The target is the antitoxin component of a HicB family toxin-antitoxin system from Selenomonas: MAHLPDHYTYPAILQKIGDHYGVYFPDLPGCIATGAAADEAFAAAKEGLALHLWGMEQDGDTIPKPSAVDTLQMKQGDVLCLLDANMFSMRAEMNHRPVKKTLTIPWYLNELAEKHRLNFSQILQSALRDRLSV

The starting binder is a nanobody, numbered sequentially along its chain: QVQLQESGGGLVQAGGSLRLSCAASGSISSIKSMGWYRQAPGKEREQVAGIFRSGITLYADSVKGRFTISRDNDTVYLQMNSLKPEDTAVYYCAASKGPFLAHYRFMKYWGQGTQVTVSS

Computed backbone of the complex, before any changes:
């Protein structure tokens, strides 16, 4: 199996379009994001980049090499930024197959949780996501 | 959740036109982008066009100048002109809660598809 990189970095171009901003990736056609402000558009583009690359990885597509920034055609007013994608985090988030875990907890917590009809699996998952920032 | 309903597919001769519609219903307030994807037999689903709530649009190179995406409230349209036999596919409407459009595997909400057949 080919080992895929844990990180990618691609040039992204911010354009003002009317009252909004668009961000596109010259090397990744169809991966585009928007926002009312530039920082919002870049944040959306960073999330969209990771999702786009995840989709390409799942299909076994050839991941294009990033263009050198000095080869890019830019209009006046465009802003260039290098955006990265953390694919380890993205792949982990997208893998949601359930796995059984057998655990023990203090008796009093079990009694209180059952009395309140808590869902142990959902609580555990929420706590793990929070701790792992996913 | 969100439901998407396509309409407007059919059989048309090369050079002809069709207009596809996609009506969104359900929990639609969070939808930030909608788009059209297509899949020909034996091929991967590919992006055709997309539109954001802001009005920003995108098009695949293969359809630029021939197809126009537009939106009226929660209905998205795809006007397809100068149709070619290679445009033959099942066309799918898709939607995302994020302010981005990306690879089809990310898109969470899908319609059932509508067949477009372009005869030579």
């Amino acid at each position: 199996m080919a080992h895929l990189p844990d990180h990618y970095t691609y040039p992204a171009i911010l354009q003002k379009i009317g009252d909004h901003y668009g961000v596109y990736f010259p090397d990744l056609p169809g991966c585009i994001a928007t926002g009312a402000a530039a920082d919002e558009a870049f944040a959306a583009a960073k999330e969209g980049l990771a999702l786009h690359l995840w989709g390409m990885e799942q299909d076994g597509d050839t991941i294009p090499k990033p263009s050198a920034v000095d080869t890019l055609q830019m209009k006046q007013g465009d802003v260039l930024c290098l955006l990265d994608a953390n694919m380890f985090s993205m792949r982990a988030e997208m893998n949601h197959r359930p796995v059984k875990k057998t655990l023990t907890i203090p008796w009093y917590l079990n009694e209180l949780a059952e009395k309140h009809r808590l869902n142990f699996s959902q609580i555990l998952q929420s706590a793990l996501r929070d701790r792992l920032s996913v | 959740q969100v439901q998407l309903q396509e309409s407007g597919g059919g059989l048309v001769q090369a050079g002809g036109s069709l207009r596809l519609s996609c009506a969104a219903s359900g929990s639609i307030s969070s939808i930030k982008s909608m788009g059209w994807y297509r899949q020909a037999p034996g091929k991967e689903r590919e992006q055709v066009a997309g539109i954001f709530r802001s009005g920003i649009t995108l098009y695949a190179d293969s359809v630029k100048g021939r197809f126009t995406i537009s939106r009226d409230n929660d209905t998205v349209y795809l006007q397809m002109n100068s149709l070619k036999p290679e445009d033959t596919a099942v066309y799918y409407c898709a939607a995302s809660k994020g302010p981005f459009l990306a690879h089809y595997r990310f898109m969470k909400y899908w319609g059932q598809g509508t067949q477009v057949t372009v005869s030579s």

All structures and outcomes here are computed by a prediction model, with nothing measured in an assay.

## Variant 1: F52Y, P99S, R105Y

With F52Y in CDR2 and P99S and R105Y in CDR3, predicted affinity falls sharply. Originally, F52 rests against the target's I32 and T34, P99 makes a backbone hydrogen bond with its T34, and R105 forms a salt bridge with its D59. Tyrosine cannot supply that charge, but the variant has no reliable modelled placement, so the cause stays open.

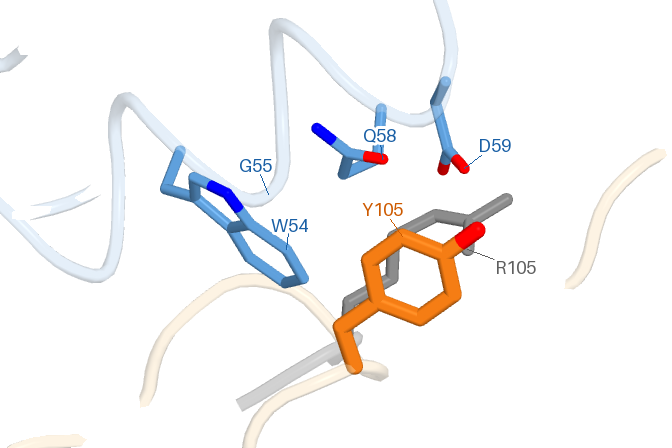
R105Y beside target W54, G55, Q58 and D59, with the old side chain gray, the new one orange and target residues blue. Each close-up shows one of several predicted models, with close polar atoms joined by dashes; the description keeps to bonds found in a majority of the models.

## Variant 2: F100A

F100A alone is predicted to be strongly deleterious. The CDR3 phenylalanine spans target A33 on a strand and A44, E47, G48 and L51 along a helix. Alanine reaches only A33, probably leaving a hydrophobic hollow unfilled. A new contact between binder R105 and target W54 does not compensate.

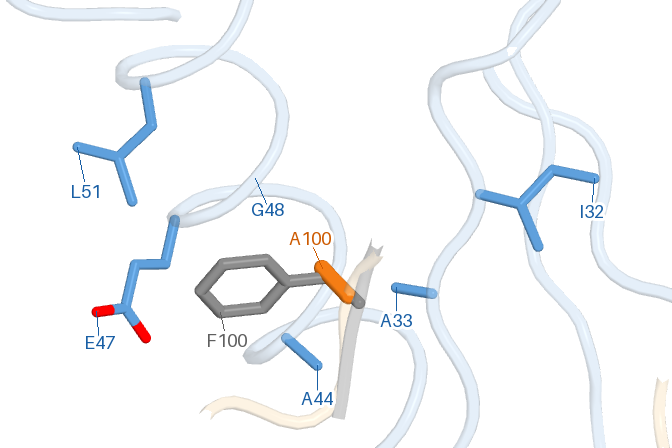
F100A with target A33, A44, E47, G48 and L51.

## Variant 3: S54D, I56L

The CDR2 pair S54D and I56L underperforms badly in silico. D54 keeps serine's contact with target H20 and adds a hydrogen bond to target T34, while L56 still touches target I17 but loses T34. Placing a carboxylate at the interface may cost more than the bond returns, or leucine may fit less well.

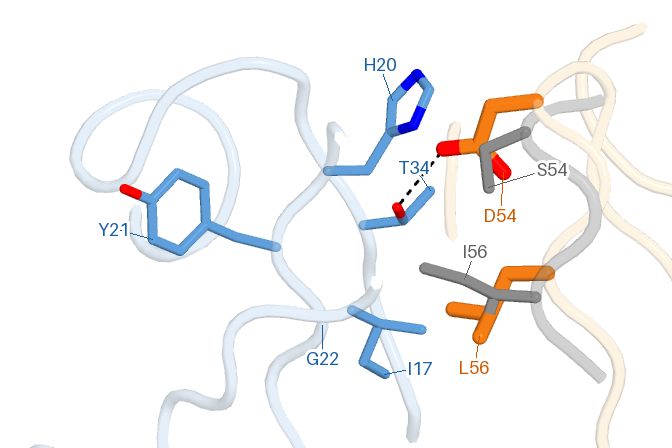
S54D and I56L near target I17, H20 and T34.

## Variant 4: F100A, F106M

When F100A is combined with F106M, also in CDR3, the modelled interface deteriorates greatly. M106 keeps the contact with target L51 and extends to target W54 and M94, but A100 again touches only target A33. Since F100A does similar damage alone, this says little about the methionine.

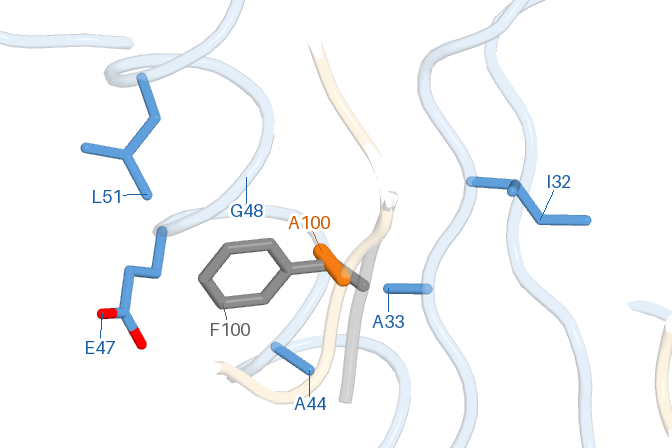
F100A facing target A33, A44, G48 and L51.

## Variant 5: P99N, L101M

Predicted affinity falls with the CDR3 substitutions P99N and L101M. Both positions keep their backbone hydrogen bonds, 99 to target T34 and 101 to target I32. However, the binder loses its contacts with target A44 from both position 99 and F100. Proline's rigidity may help seat the neighbouring phenylalanine.

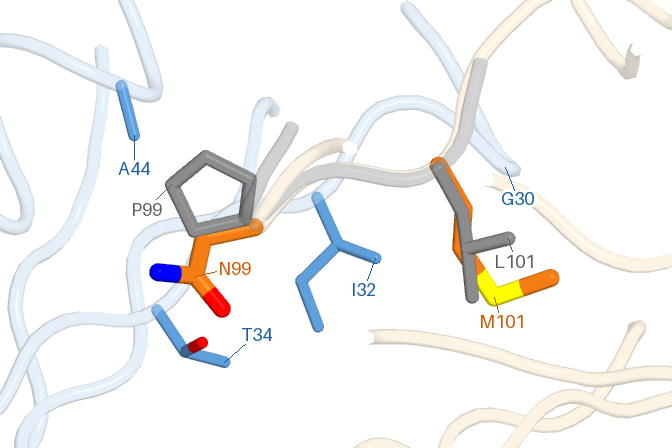
P99N and L101M with target I32, T34 and A44.

## Variant 6: S54D, I56L, L101M

S54D, I56L and L101M together are predicted to be deleterious. D54 again hydrogen bonds to target T34, L56 now touches target I17, I32 and T34, and M101 preserves the backbone bond to I32. The loss is milder than in variant 3, so methionine may soften it, but the contacts do not explain why this design trails the starting one.

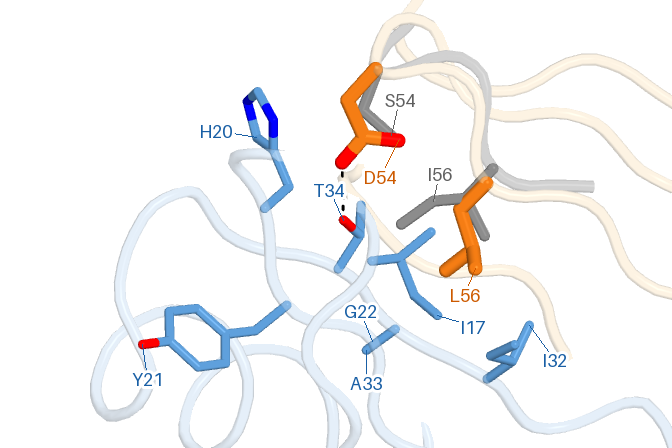
S54D and I56L among target I17, H20, I32 and T34.

## Variant 7: L58Y, F100A, A102G

The combination of L58Y, F100A and A102G outperforms the starting design in silico and becomes the best design so far. In CDR2, Y58 keeps leucine's contact with target I32, and also reaches target G30 and hydrogen bonds to its backbone. A100 touches only target A33. G102 merely grazes target G30, C31 and H52, where alanine rested against H52, and binder F106 now meets that histidine.

F100A is costly alone, so its partners apparently offset or change its effect. Tyrosine may add an anchor while glycine lets CDR3 settle differently, but their shares cannot be separated.

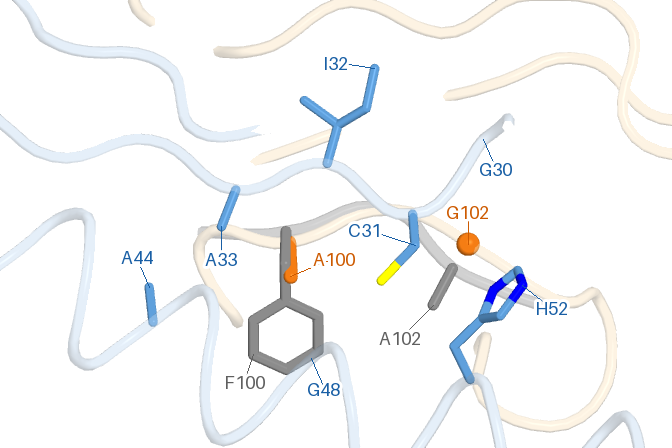
F100A and A102G with target G30, C31, A33, G48 and H52.

## Variant 8: P99N, L101M

On this new background, P99N and L101M raise predicted affinity, and both are carried forward. The backbone bonds persist, and now N99 also lies against target T34 and M101 against target I32. Binder R105 gains target W54. The same pair is unfavorable in variant 5, plausibly because proline matters more when there is a phenylalanine at 100 to position.

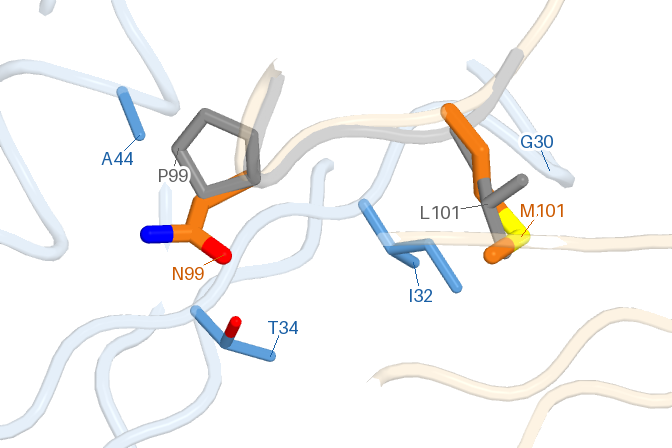
P99N and L101M alongside target I32 and T34.

## Variant 9: Y58V

Y58V underperforms the best design so far in silico. Valine still touches target I32, but is too short to reach target G30 and has no hydroxyl to bond with its backbone. Binder M101 also loses its side-chain contact with I32. This single substitution supports the idea that tyrosine is a useful anchor on the target loop.

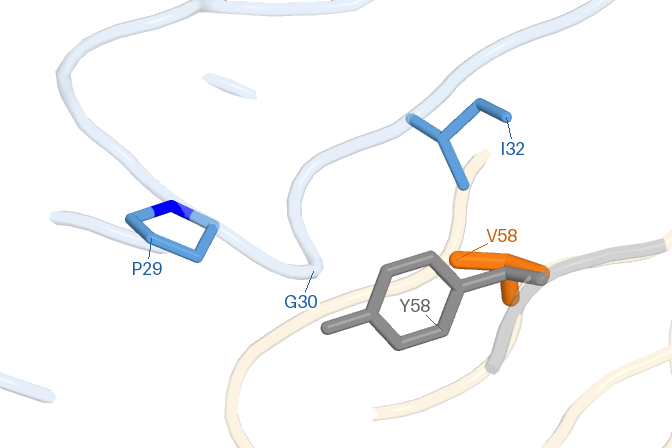
Y58V next to target P29, G30 and I32.

## Variant 10: F106M

The modelled interface improves with F106M alone, which joins the best design so far. Methionine touches target L51 and H52, just as phenylalanine does, so the contacts do not explain the gain. A flexible hydrophobic chain may simply follow the helix surface better than a rigid ring.

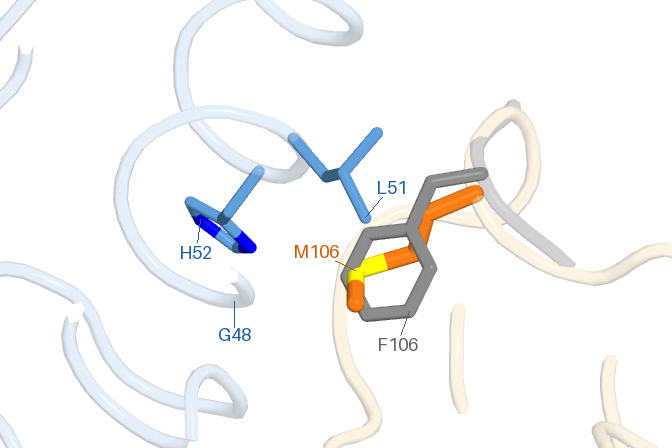
F106M against target G48, L51 and H52.

## Variant 11: G102H, H103Q

G102H with H103Q in CDR3 lowers predicted affinity. H102 presses against target L51 and H52, while Q103 retains the hydrogen bonds to target H52, G55 and D59 but loses contact with target M56. Binder M106 leaves H52 for target W54 and M94, and binder M101 loses its side-chain contact with target I32. Bulk at 102 may displace the loop, though losing the ring at 103 could also matter.

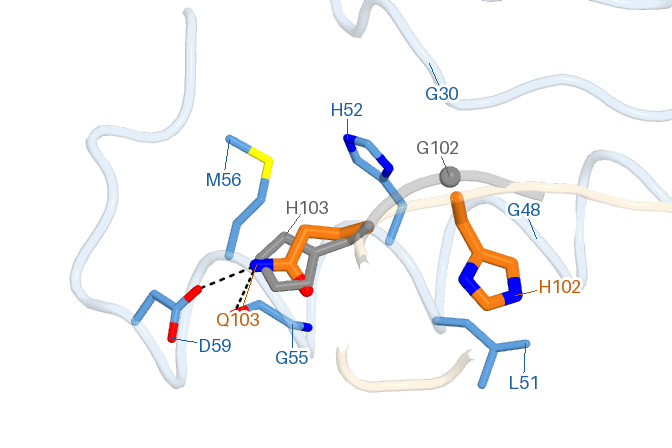
G102H and H103Q with target L51, H52, G55, M56 and D59.

## Variant 12: H103G

H103G is predicted to be deleterious. Histidine lies across target H52, G55 and M56 and hydrogen bonds to the G55 backbone and to D59. Glycine keeps only the backbone bond to H52, and binder M106 picks up target G48. The ring seems valuable because it covers the helix while offering polar atoms to the nearby acid.

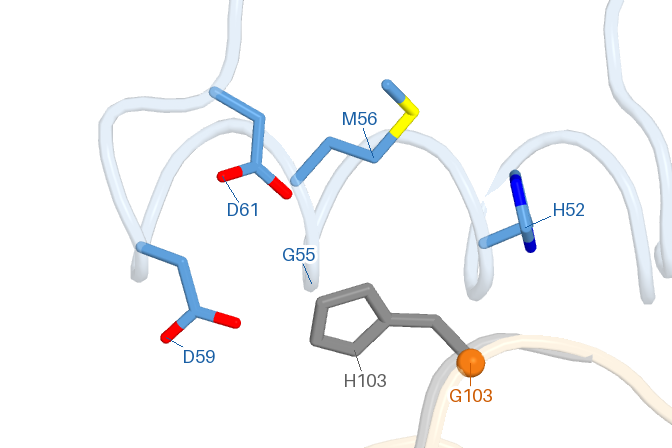
H103G beside target H52, G55, M56 and D59.

## Variant 13: A100F, G102T, R105Y

Predicted affinity drops steeply with A100F, G102T and R105Y. F100 regains target E47, G48 and L51, and T102 hydrogen bonds to target G48 and H52. Y105 still covers target W54, G55 and Q58, but the salt bridge to D59 is gone. Binder N99, H103 and M106 each lose an interaction too. The missing charge is a plausible cause, as is crowding at 100 and 102, and neither is isolated.

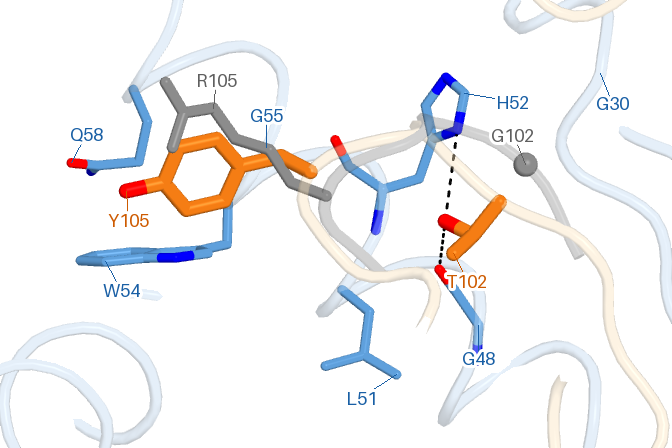
G102T and R105Y along target G48, H52, W54, G55 and Q58.

## Variant 14: A100V, Y104H

A100V with Y104H is predicted to be neutral, and the best design so far stands. Valine adds target A44 and G48 to alanine's contact with A33. In place of the CDR3 tyrosine, H104 keeps the hydrogen bond to target D59 but no longer lies against it, while binder H103 now does. Both substitutions may be tolerated, or their effects may cancel.

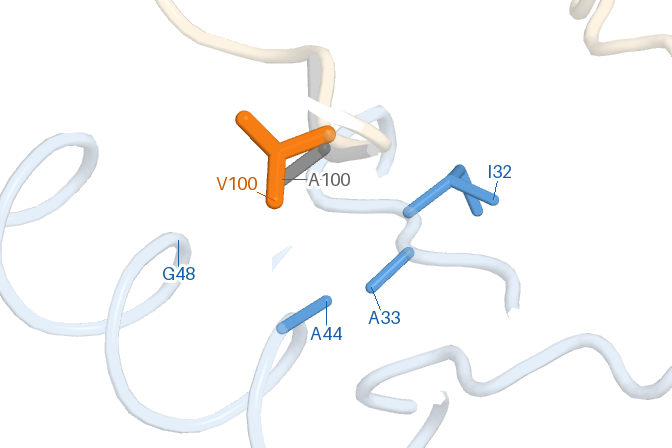
A100V near target A33, A44 and G48.

## Variant 15: H103Y, R105N, M106A

The modelled interface deteriorates with H103Y, R105N and M106A. Y103 keeps histidine's coverage of the helix and hydrogen bonds to target D59 and D61. N105, however, touches only target G55, giving up W54, Q58 and the D59 salt bridge, and A106 scarcely reaches target L51. Shortening these two side chains probably outweighs anything tyrosine offers.

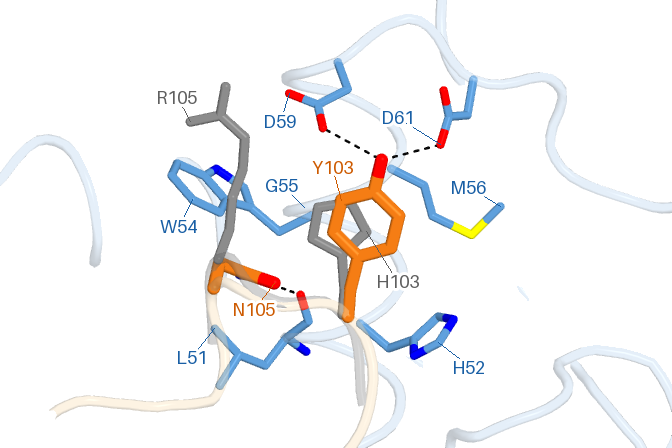
H103Y and R105N with target H52, W54, G55, D59 and D61.

## The resulting design

The best design overall is variant 10, which carries L58Y, P99N, F100A, L101M, A102G and F106M. Its interface is confidently modelled, and its predicted affinity is far above that of the start.

Its sequence is: QVQLQESGGGLVQAGGSLRLSCAASGSISSIKSMGWYRQAPGKEREQVAGIFRSGITYYADSVKGRFTISRDNDTVYLQMNSLKPEDTAVYYCAASKGNAMGHYRMMKYWGQGTQVTVSS

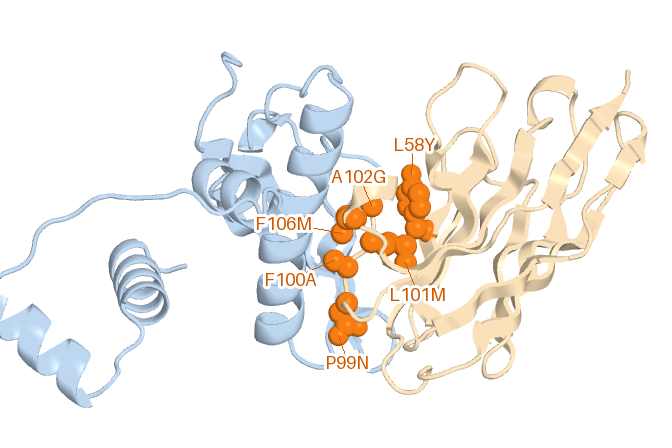
The final complex, with the target pale blue, the binder pale orange and side chains that differ from the start as orange spheres.

## What this target wants from a binder

Along the target's I32 to T34 strand, the predictions favor backbone pairing from binder positions 99 and 101, with asparagine and methionine there in the remodelled loop. They favor tyrosine at binder 58, bonding to the target's G30 backbone.

Against the target helix from L51 to D59, they favor a polar ring at binder 103 and a flexible hydrophobic methionine at 106. A long, positive arginine at 105 also appears to suit target D59, although it is never replaced alone.

Binder positions 100 and 102 depend on context. Phenylalanine at 100 matters greatly in the starting loop, yet alanine serves once Y58 and G102 are present, and valine appears tolerable there.

The predictions argue against shrinking 58 or 103, and against pairing S54D with I56L. With less certainty, since other substitutions come along, they also disfavor enlarging G102 or removing the charge at 105. Extra contacts or hydrogen bonds alone are a poor guide to predicted affinity.